The target is a bacterial cupin.

Target sequence: MDNLFAKLPPLTAPDETVRQLLSQPGLRIERIVSTGQSSPPGFWYDQAEGEWVLLVQGCANLRFEDEAQVRHLKAGDHVDIAPHRRHRVDWTSPDRVTIWLAVYYDAATASDSAPCCASEECFGKWSSAP

Starting minibinder: QFSRAEDARAARRLARLARRILRRGEAAVEALYRYMNRQGLGKRAHRFLFQVFRRVLQPEPDMEELRRAVRRNREYVEAVAEALEAVLRQ

Folding the sequences together gives this model.
């Protein structure tokens, strides 16, 4: 039996730690633990996989290149990151352990993506165009 | 594969390559990020590169700390080294 809160690194850990929880074709689930790490200057993630991420514990600043404001994440917040949507982590708290639960999924089937999140009436919400 | 000496050799190789990229400047670093993304390297490979960069950017890099990072990330050592070498050839 596994637990997201078990076997956590100390706050003094110099690097993020990653543990794979599940791996199968088209789907990976990882626990990521941050203790103050952030993305280096000039770096943006630009991945082919879709990624749904939940901040289970802690706090972090997640920045999308296409948004003017950084997103301040706290425990319970979750974000669906579309394939190739450029993002970076500006900050994670050095004062407590930040636990992310990340779900990576294949982008090959656009119809399986959540078409609209909020009040949209249709299935046709796509952000695949530049 | 689990040898301390092998981890240390990989750490020295990665440090030399990373330092060369960093000395070329921001454009080379950005080219490396684009190359790795284009090769489909995942976030774990990128995080490992960040561990390498953070250590070599210290005034006196802690090579034992880098060896331990290599030990934790052995499956990504060759992919990251190859990416660094590929960008240096450009």
């Amino acid at each position: 039996m596994d637990n997201l809160f078990a076997k956590l690194p100390p706050l003094t850990a110099p690097d993020e730690t990653v543990r794979q929880l599940l791996s199968q074709p088209g789907l990976r689930i990882e626990r990521i633990v941050s203790t103050g790490q952030s993305s280096p200057p000039g770096f943006w993630y630009d991945q082919a996989e879709g990624e749904w991420v939940l901040l289970v514990q802690g706090c972090a600043n997640l920045r999308f290149e296409d948004e003017a404001q950084v997103r301040h994440l706290k425990a319970g917040d979750h974000v669906d990151i579309a394939p190739h949507r450029r993002h970076r982590v500006d900050w994670t708290s050095p004062d407590r352990v930040t636990i992310w639960l990340a779900v990576y999924y294949d982008a090959a089937t656009a119809s399986d993506s959540a078409p609209c999140c909020a009040s949209e009436e249709c299935f046709g919400k796509w952000s695949s165009a530049p | 594969q689990f040898s301390r000496a092998e981890d240390a050799r990989a750490a020295r190789r990665l440090a030399r390559l990373a330092r060369r990229i960093l000395r070329r400047g921001e454009a080379a670093v950005e080219a490396l990020y684009r190359y790795m993304n284009r090769q489909g390297l995942g976030k774990r490979a990128h995080r490992f590169l960040f561990q390498v960069f953070r250590r070599v950017l210290q005034p006196e890099p802690d090579m034992e700390e880098l060896r331990r990072a290599v030990r934790r990330n052995r499956e990504y050592v060759e992919a990251v080294a190859e990416a660094l070498e590929a960008v240096l050839r450009q």

Every structure and outcome here is a computed prediction, not a laboratory measurement.

## Variant 1: A8R and R71A

Q: Binder A8, in helix 1, and R71, in helix 4, make no lasting contact with the target. What do A8R and R71A do to complex formation?

A: Complex formation is predicted to be favoured, and this variant becomes the template, the design on which further mutations are made. Neither new residue engages the target, so the contacts do not explain the gain.

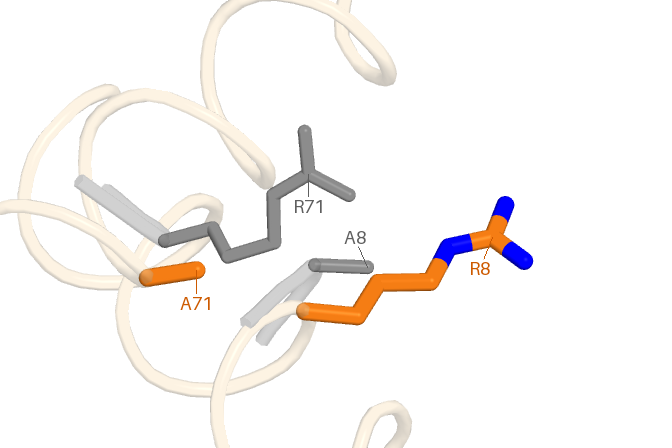
A8R and R71A, with old side chains gray and new ones orange; target residues, blue in close-ups, are too distant to appear. The close-ups each come from a single predicted structure, whose polar contacts are dashed; the discussion ignores those that don't recur across predictions.

## Variant 2: N37H and R72M

Q: Binder N37, in helix 2, hydrogen-bonds to the backbone of target W44 and rests against D46. Binder R72, in helix 4, forms a salt bridge with target D15. Your verdict on N37H with R72M: tighter, looser or the same?

A: Looser, by prediction, so the template stays. H37 keeps the backbone bond but leans on target F43 instead of D46, while the uncharged M72 loses the salt bridge. Either change could be responsible.

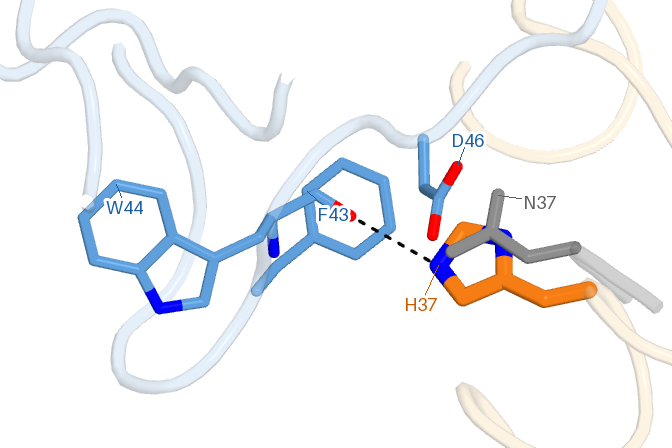
N37H with target F43, W44 and D46.

## Variant 3: N37V and F50I

Q: Binder N37 bonds to the target's W44 backbone, and binder F50, in helix 3, lies against target P40 and F43. Does N37V with F50I tend to improve or spoil binding?

A: It is predicted to spoil it. V37 still touches target D46, but its side chain cannot hydrogen-bond. I50 keeps both neighbours, while contacts shift elsewhere along helix 3. The missing bond is a plausible cost, as is the missing ring.

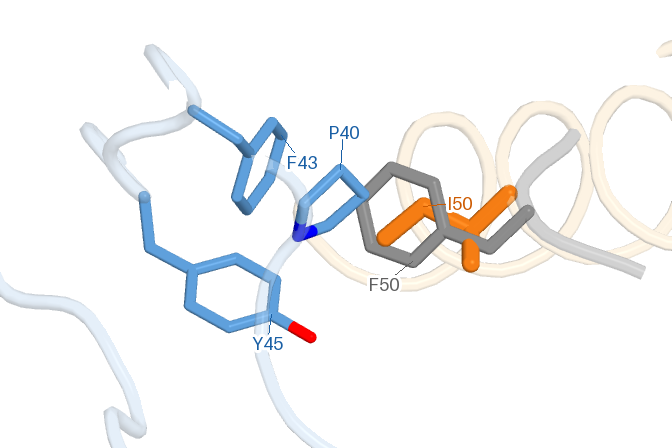
F50I with target P40, F43 and Y45.

## Variant 4: R47Q and F50L

Q: In binder helix 3, R47 pairs with target E16 and touches I32, while F50 covers target P40 and F43. Will R47Q and F50L let the binder engage more strongly?

A: No, far less strongly, according to the prediction. Q47 offers E16 only a neutral hydrogen bond and no longer reaches I32, whereas L50 retains its partners. Arginine's charge and length probably matter, though leucine may also fit less well than phenylalanine.

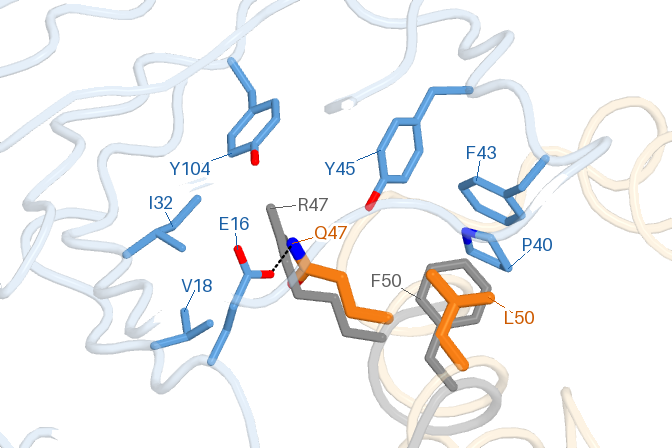
R47Q and F50L with target E16, I32, P40, F43 and their neighbours.

## Variant 5: K43R and R72K

Q: Binder K43, in helix 3, lies against target Y45, forms a salt bridge with E51 and hydrogen-bonds to H87. Binder R72 pairs with target D15. Is the variant with K43R and R72K a stronger binder?

A: No, it is predicted to be much weaker, although both charges are conserved. R43 keeps lysine's partners and adds target Q47 and Y104, while K72 loses D15. Perhaps lysine is too short at 72, or arginine too bulky at 43. Extra contacts need not mean a better fit.

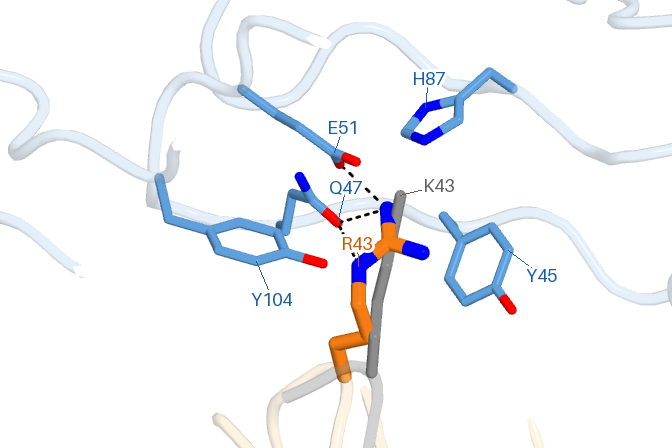
K43R with target Y45, Q47, E51, H87 and Y104.

## Variant 6: K43Y and R44H

Q: Binder K43 meets target Y45, E51 and H87, and its neighbour R44 touches target V18 and pairs with target E30. What do you predict for complex formation with K43Y and R44H?

A: It is predicted to be strongly disfavoured. The binder shifts, Y43 lands on target P40 and F43, and H44 has no lasting partner. Binder R47, F50 and Q51 also lose contacts. The two positive charges may help hold helix 3 in place against the target's glutamates.

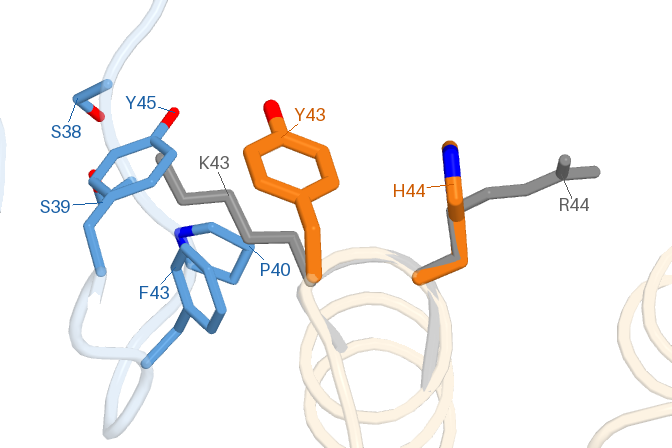
K43Y and R44H, with the old binder laid onto the new pose, near target P40, F43 and Y45.

## Variant 7: H46F and A69V

Q: Binder H46, in helix 3, rests on target F43, while A69, in binder helix 4, has no steady partner on the target. Would you expect H46F with A69V to improve or spoil binding?

A: It improves predicted binding, and both mutations join the template. F46 touches target Y45 as well as F43, and V69 stays out of contact. A larger, less polar ring plausibly suits this aromatic patch, though the pair leaves the credit unsettled.

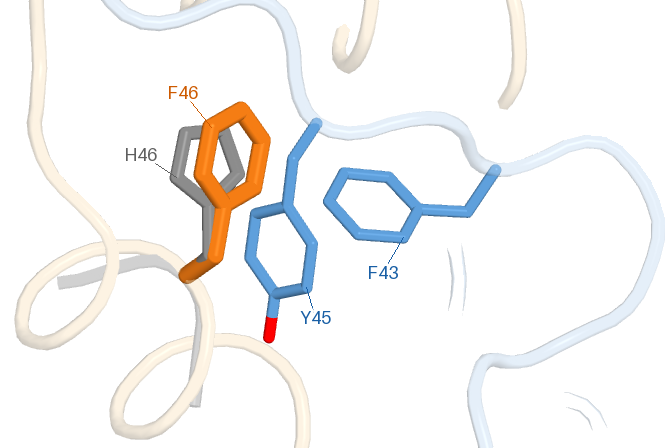
H46F with target F43 and Y45.

## Variant 8: Q51H and R54Y

Q: In binder helix 3, Q51 touches target D15, while R54 pairs with that aspartate and bonds to the target's P14 backbone. Will Q51H and R54Y make the binder engage more strongly?

A: No, the modelled binding is far weaker. H51 still touches D15, but Y54 gives up both interactions and lies against target Q37. Removing a positive charge from this acidic loop is the likelier cause.

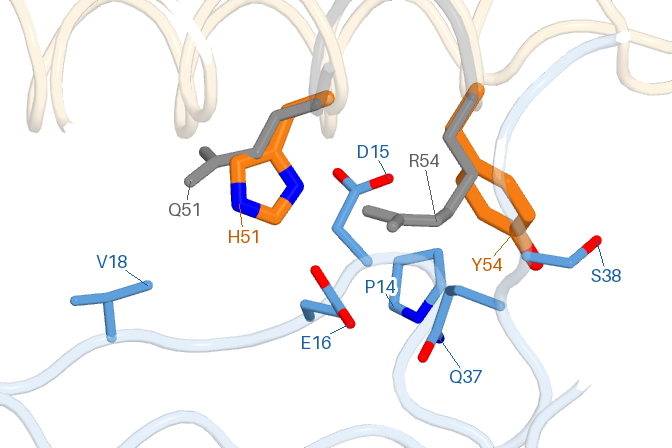
R54Y and Q51H, with the old binder laid onto the new pose, near target P14, D15, E16 and Q37.

## Variant 9: D62S and V69A

Q: Neither D62, in a binder loop, nor binder V69 is in steady contact with the target. Do D62S and V69A make a stronger binder?

A: No, it is predicted to bind about as well, and the template is unchanged. The new residues also stay clear, though binder R54 gains packing against target P14. Since A69 returns at no apparent cost, H46F probably drives the gain in variant 7, unless D62S masks a loss.

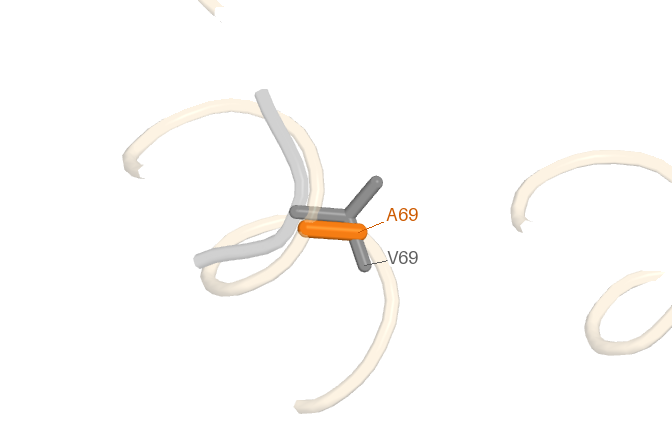
V69A, with no target residue near enough to draw.

## Variant 10: Y33V and R44Y

Q: Binder Y33, in helix 2, covers target G42 and F43. Binder R44 pairs with target E30 but sits near the like-charged target R28. How do Y33V and R44Y affect complex formation?

A: The prediction strongly disfavours it. V33 touches only F43, and Y44 replaces the salt bridge with a hydrogen bond. The binder shifts, bringing its E26 and V29 onto the target loop around G42, while its N37 loses target W44 and D46 and its K43 loses the bond to target H87. Any relief of repulsion seems outweighed by this displacement.

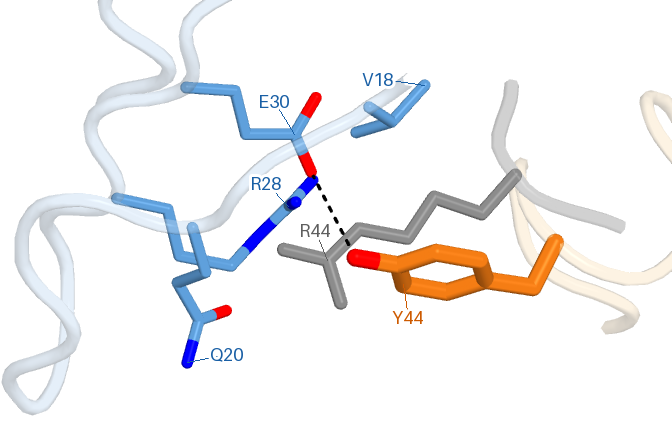
R44Y with target V18, Q20, R28 and E30.

## Variant 11: N37R and R55Y

Q: In the template, binder N37 bonds to the backbone of target W44 and D46, and R55, in binder helix 3, pairs with target D15. Tighter, looser or the same with N37R and R55Y?

A: Looser, as computed. R37 keeps the W44 bond but loses D46 and approaches the positive target R86. Y55 disengages, binder R72 also loses D15, and binder Y33 and F46 lose some packing. Repulsion and lost salt bridges may both contribute.

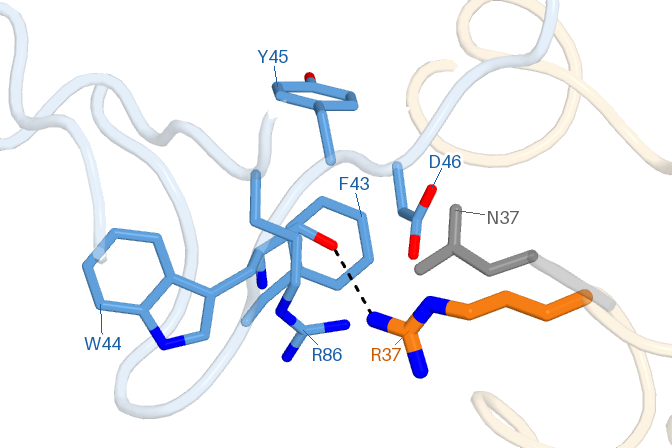
N37R with target W44, D46, R86 and their neighbours.

## Variant 12: K43M and R47Q

Q: Binder K43 meets target Y45, E51 and H87, while binder R47 pairs with target E16 and lies across V18 and I32. Does K43M with R47Q tend to improve or spoil binding?

A: It is predicted to spoil it badly. M43 packs against target I32 and Y45 but loses lysine's polar bonds, and Q47 keeps only a hydrogen bond to E16. Neutral side chains appear to be poor substitutes for charge pairing here.

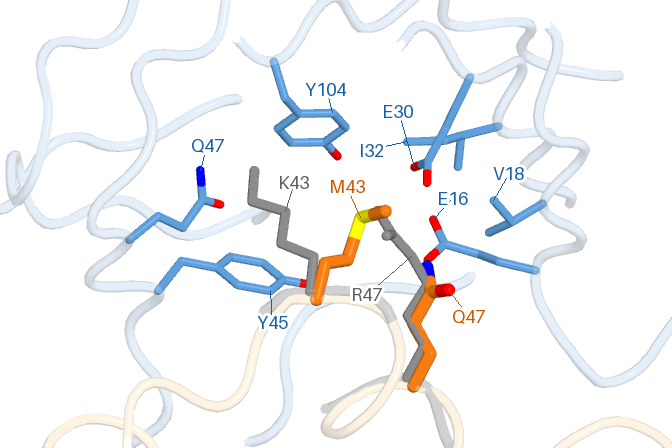
K43M and R47Q with target E16, V18, I32, Y45 and their neighbours.

## Variant 13: V29P and Q51A

Q: Binder V29, in helix 2, has no regular target contact, and binder Q51 rests against target D15. Will V29P and Q51A let the binder engage more strongly?

A: Yes, more strongly in the prediction, and both enter the template. P29 stays off the target and A51 only grazes D15. Binder R55 now touches target P14, while binder K43 loses its packing against target H87. Alanine may leave the D15 loop more room, or proline may stiffen the binder locally; the two are not separated.

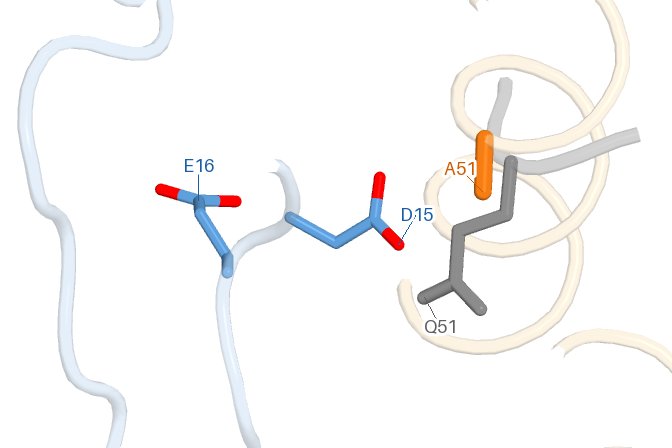
Q51A with target D15 and E16.

## Variant 14: R44V and F50I

Q: Binder R44 forms a salt bridge with target E30, and binder F50 sits on target P40 and F43. Is the variant with R44V and F50I a stronger binder?

A: No, it is expected to be far weaker. V44 scarcely reaches E30, and I50 keeps P40 but loses F43. Both the lost charge pair and the reduced packing probably count against it.

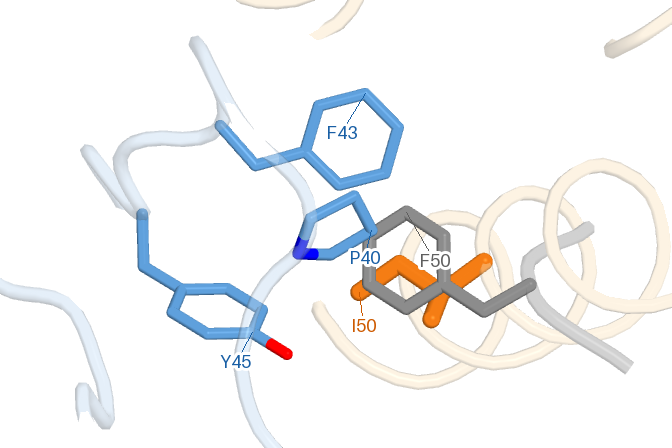
F50I with target P40, F43 and Y45.

## Variant 15: K43E and F50Y

Q: Binder K43 engages target Y45, E51 and H87, and binder F50 meets target P40 and F43. What happens to complex formation with K43E and F50Y?

A: It is predicted to be strongly disfavoured. The binder cannot be placed reliably, so no new contacts can be read. Glutamate would plausibly repel target E51, though the added hydroxyl at binder position 50 may also interfere.

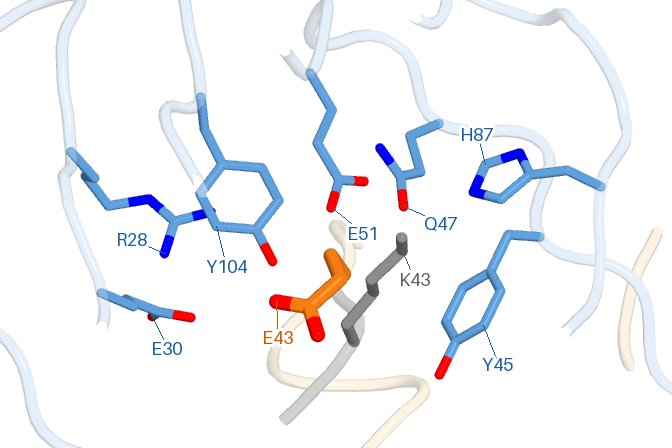
K43E with target Y45, E51, H87 and their neighbours.

## Variant 16: A15L and A31R

Q: Binder A15, in helix 1, and A31, in helix 2, have no lasting target partners. Your verdict on A15L with A31R: tighter, looser or the same?

A: About the same, by prediction, so the template stays. Neither larger side chain engages the target, which probably explains why so little changes.

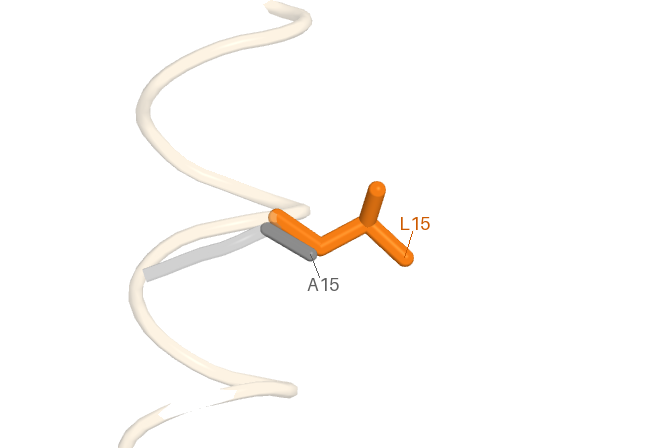
A15L, with no target residue near enough to draw.

## What this target wants

The best design is variant 13, carrying A8R, V29P, H46F, Q51A, A69V and R71A. It is predicted to be far better than the starting design, with a confidently modelled interface.

Final sequence: QFSRAEDRRAARRLARLARRILRRGEAAPEALYRYMNRQGLGKRAFRFLFAVFRRVLQPEPDMEELRRVVARNREYVEAVAEALEAVLRQ

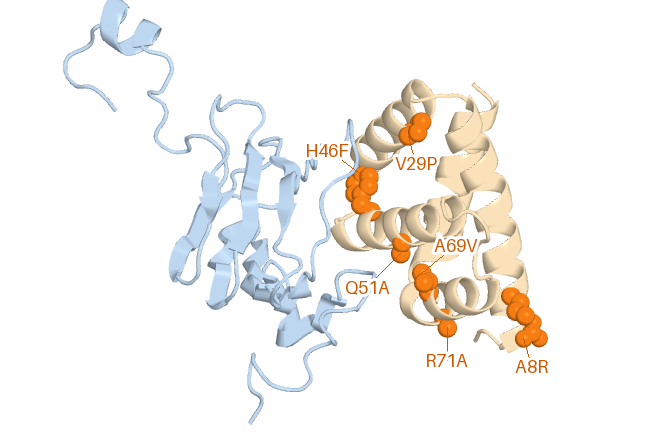
The final complex, with the target pale blue, the binder pale orange and side chains that differ from the start as orange spheres.

The predictions favour positive side chains facing the target's acidic residues. Binder K43 pairs with target E51, R44 with target E30, R47 with target E16, and R54, R55 and R72 with target D15. Every variant that replaces one of these fares worse, even the one conserving charge, although each carries a second mutation.

They also favour aromatic rings at binder positions 33, 46 and 50, covering the target loop from P40 to Y45, with tyrosine at 33 and phenylalanine at the other two. Beside them, the small amide of binder N37 suits the backbone of target W44 and D46, and alanine is enough at binder position 51.

The changes to avoid, on these predictions, are neutralising or reversing the interface charges, trading the rings for aliphatic side chains, and placing a positive charge near target R86. Positions outside the interface appear much more forgiving.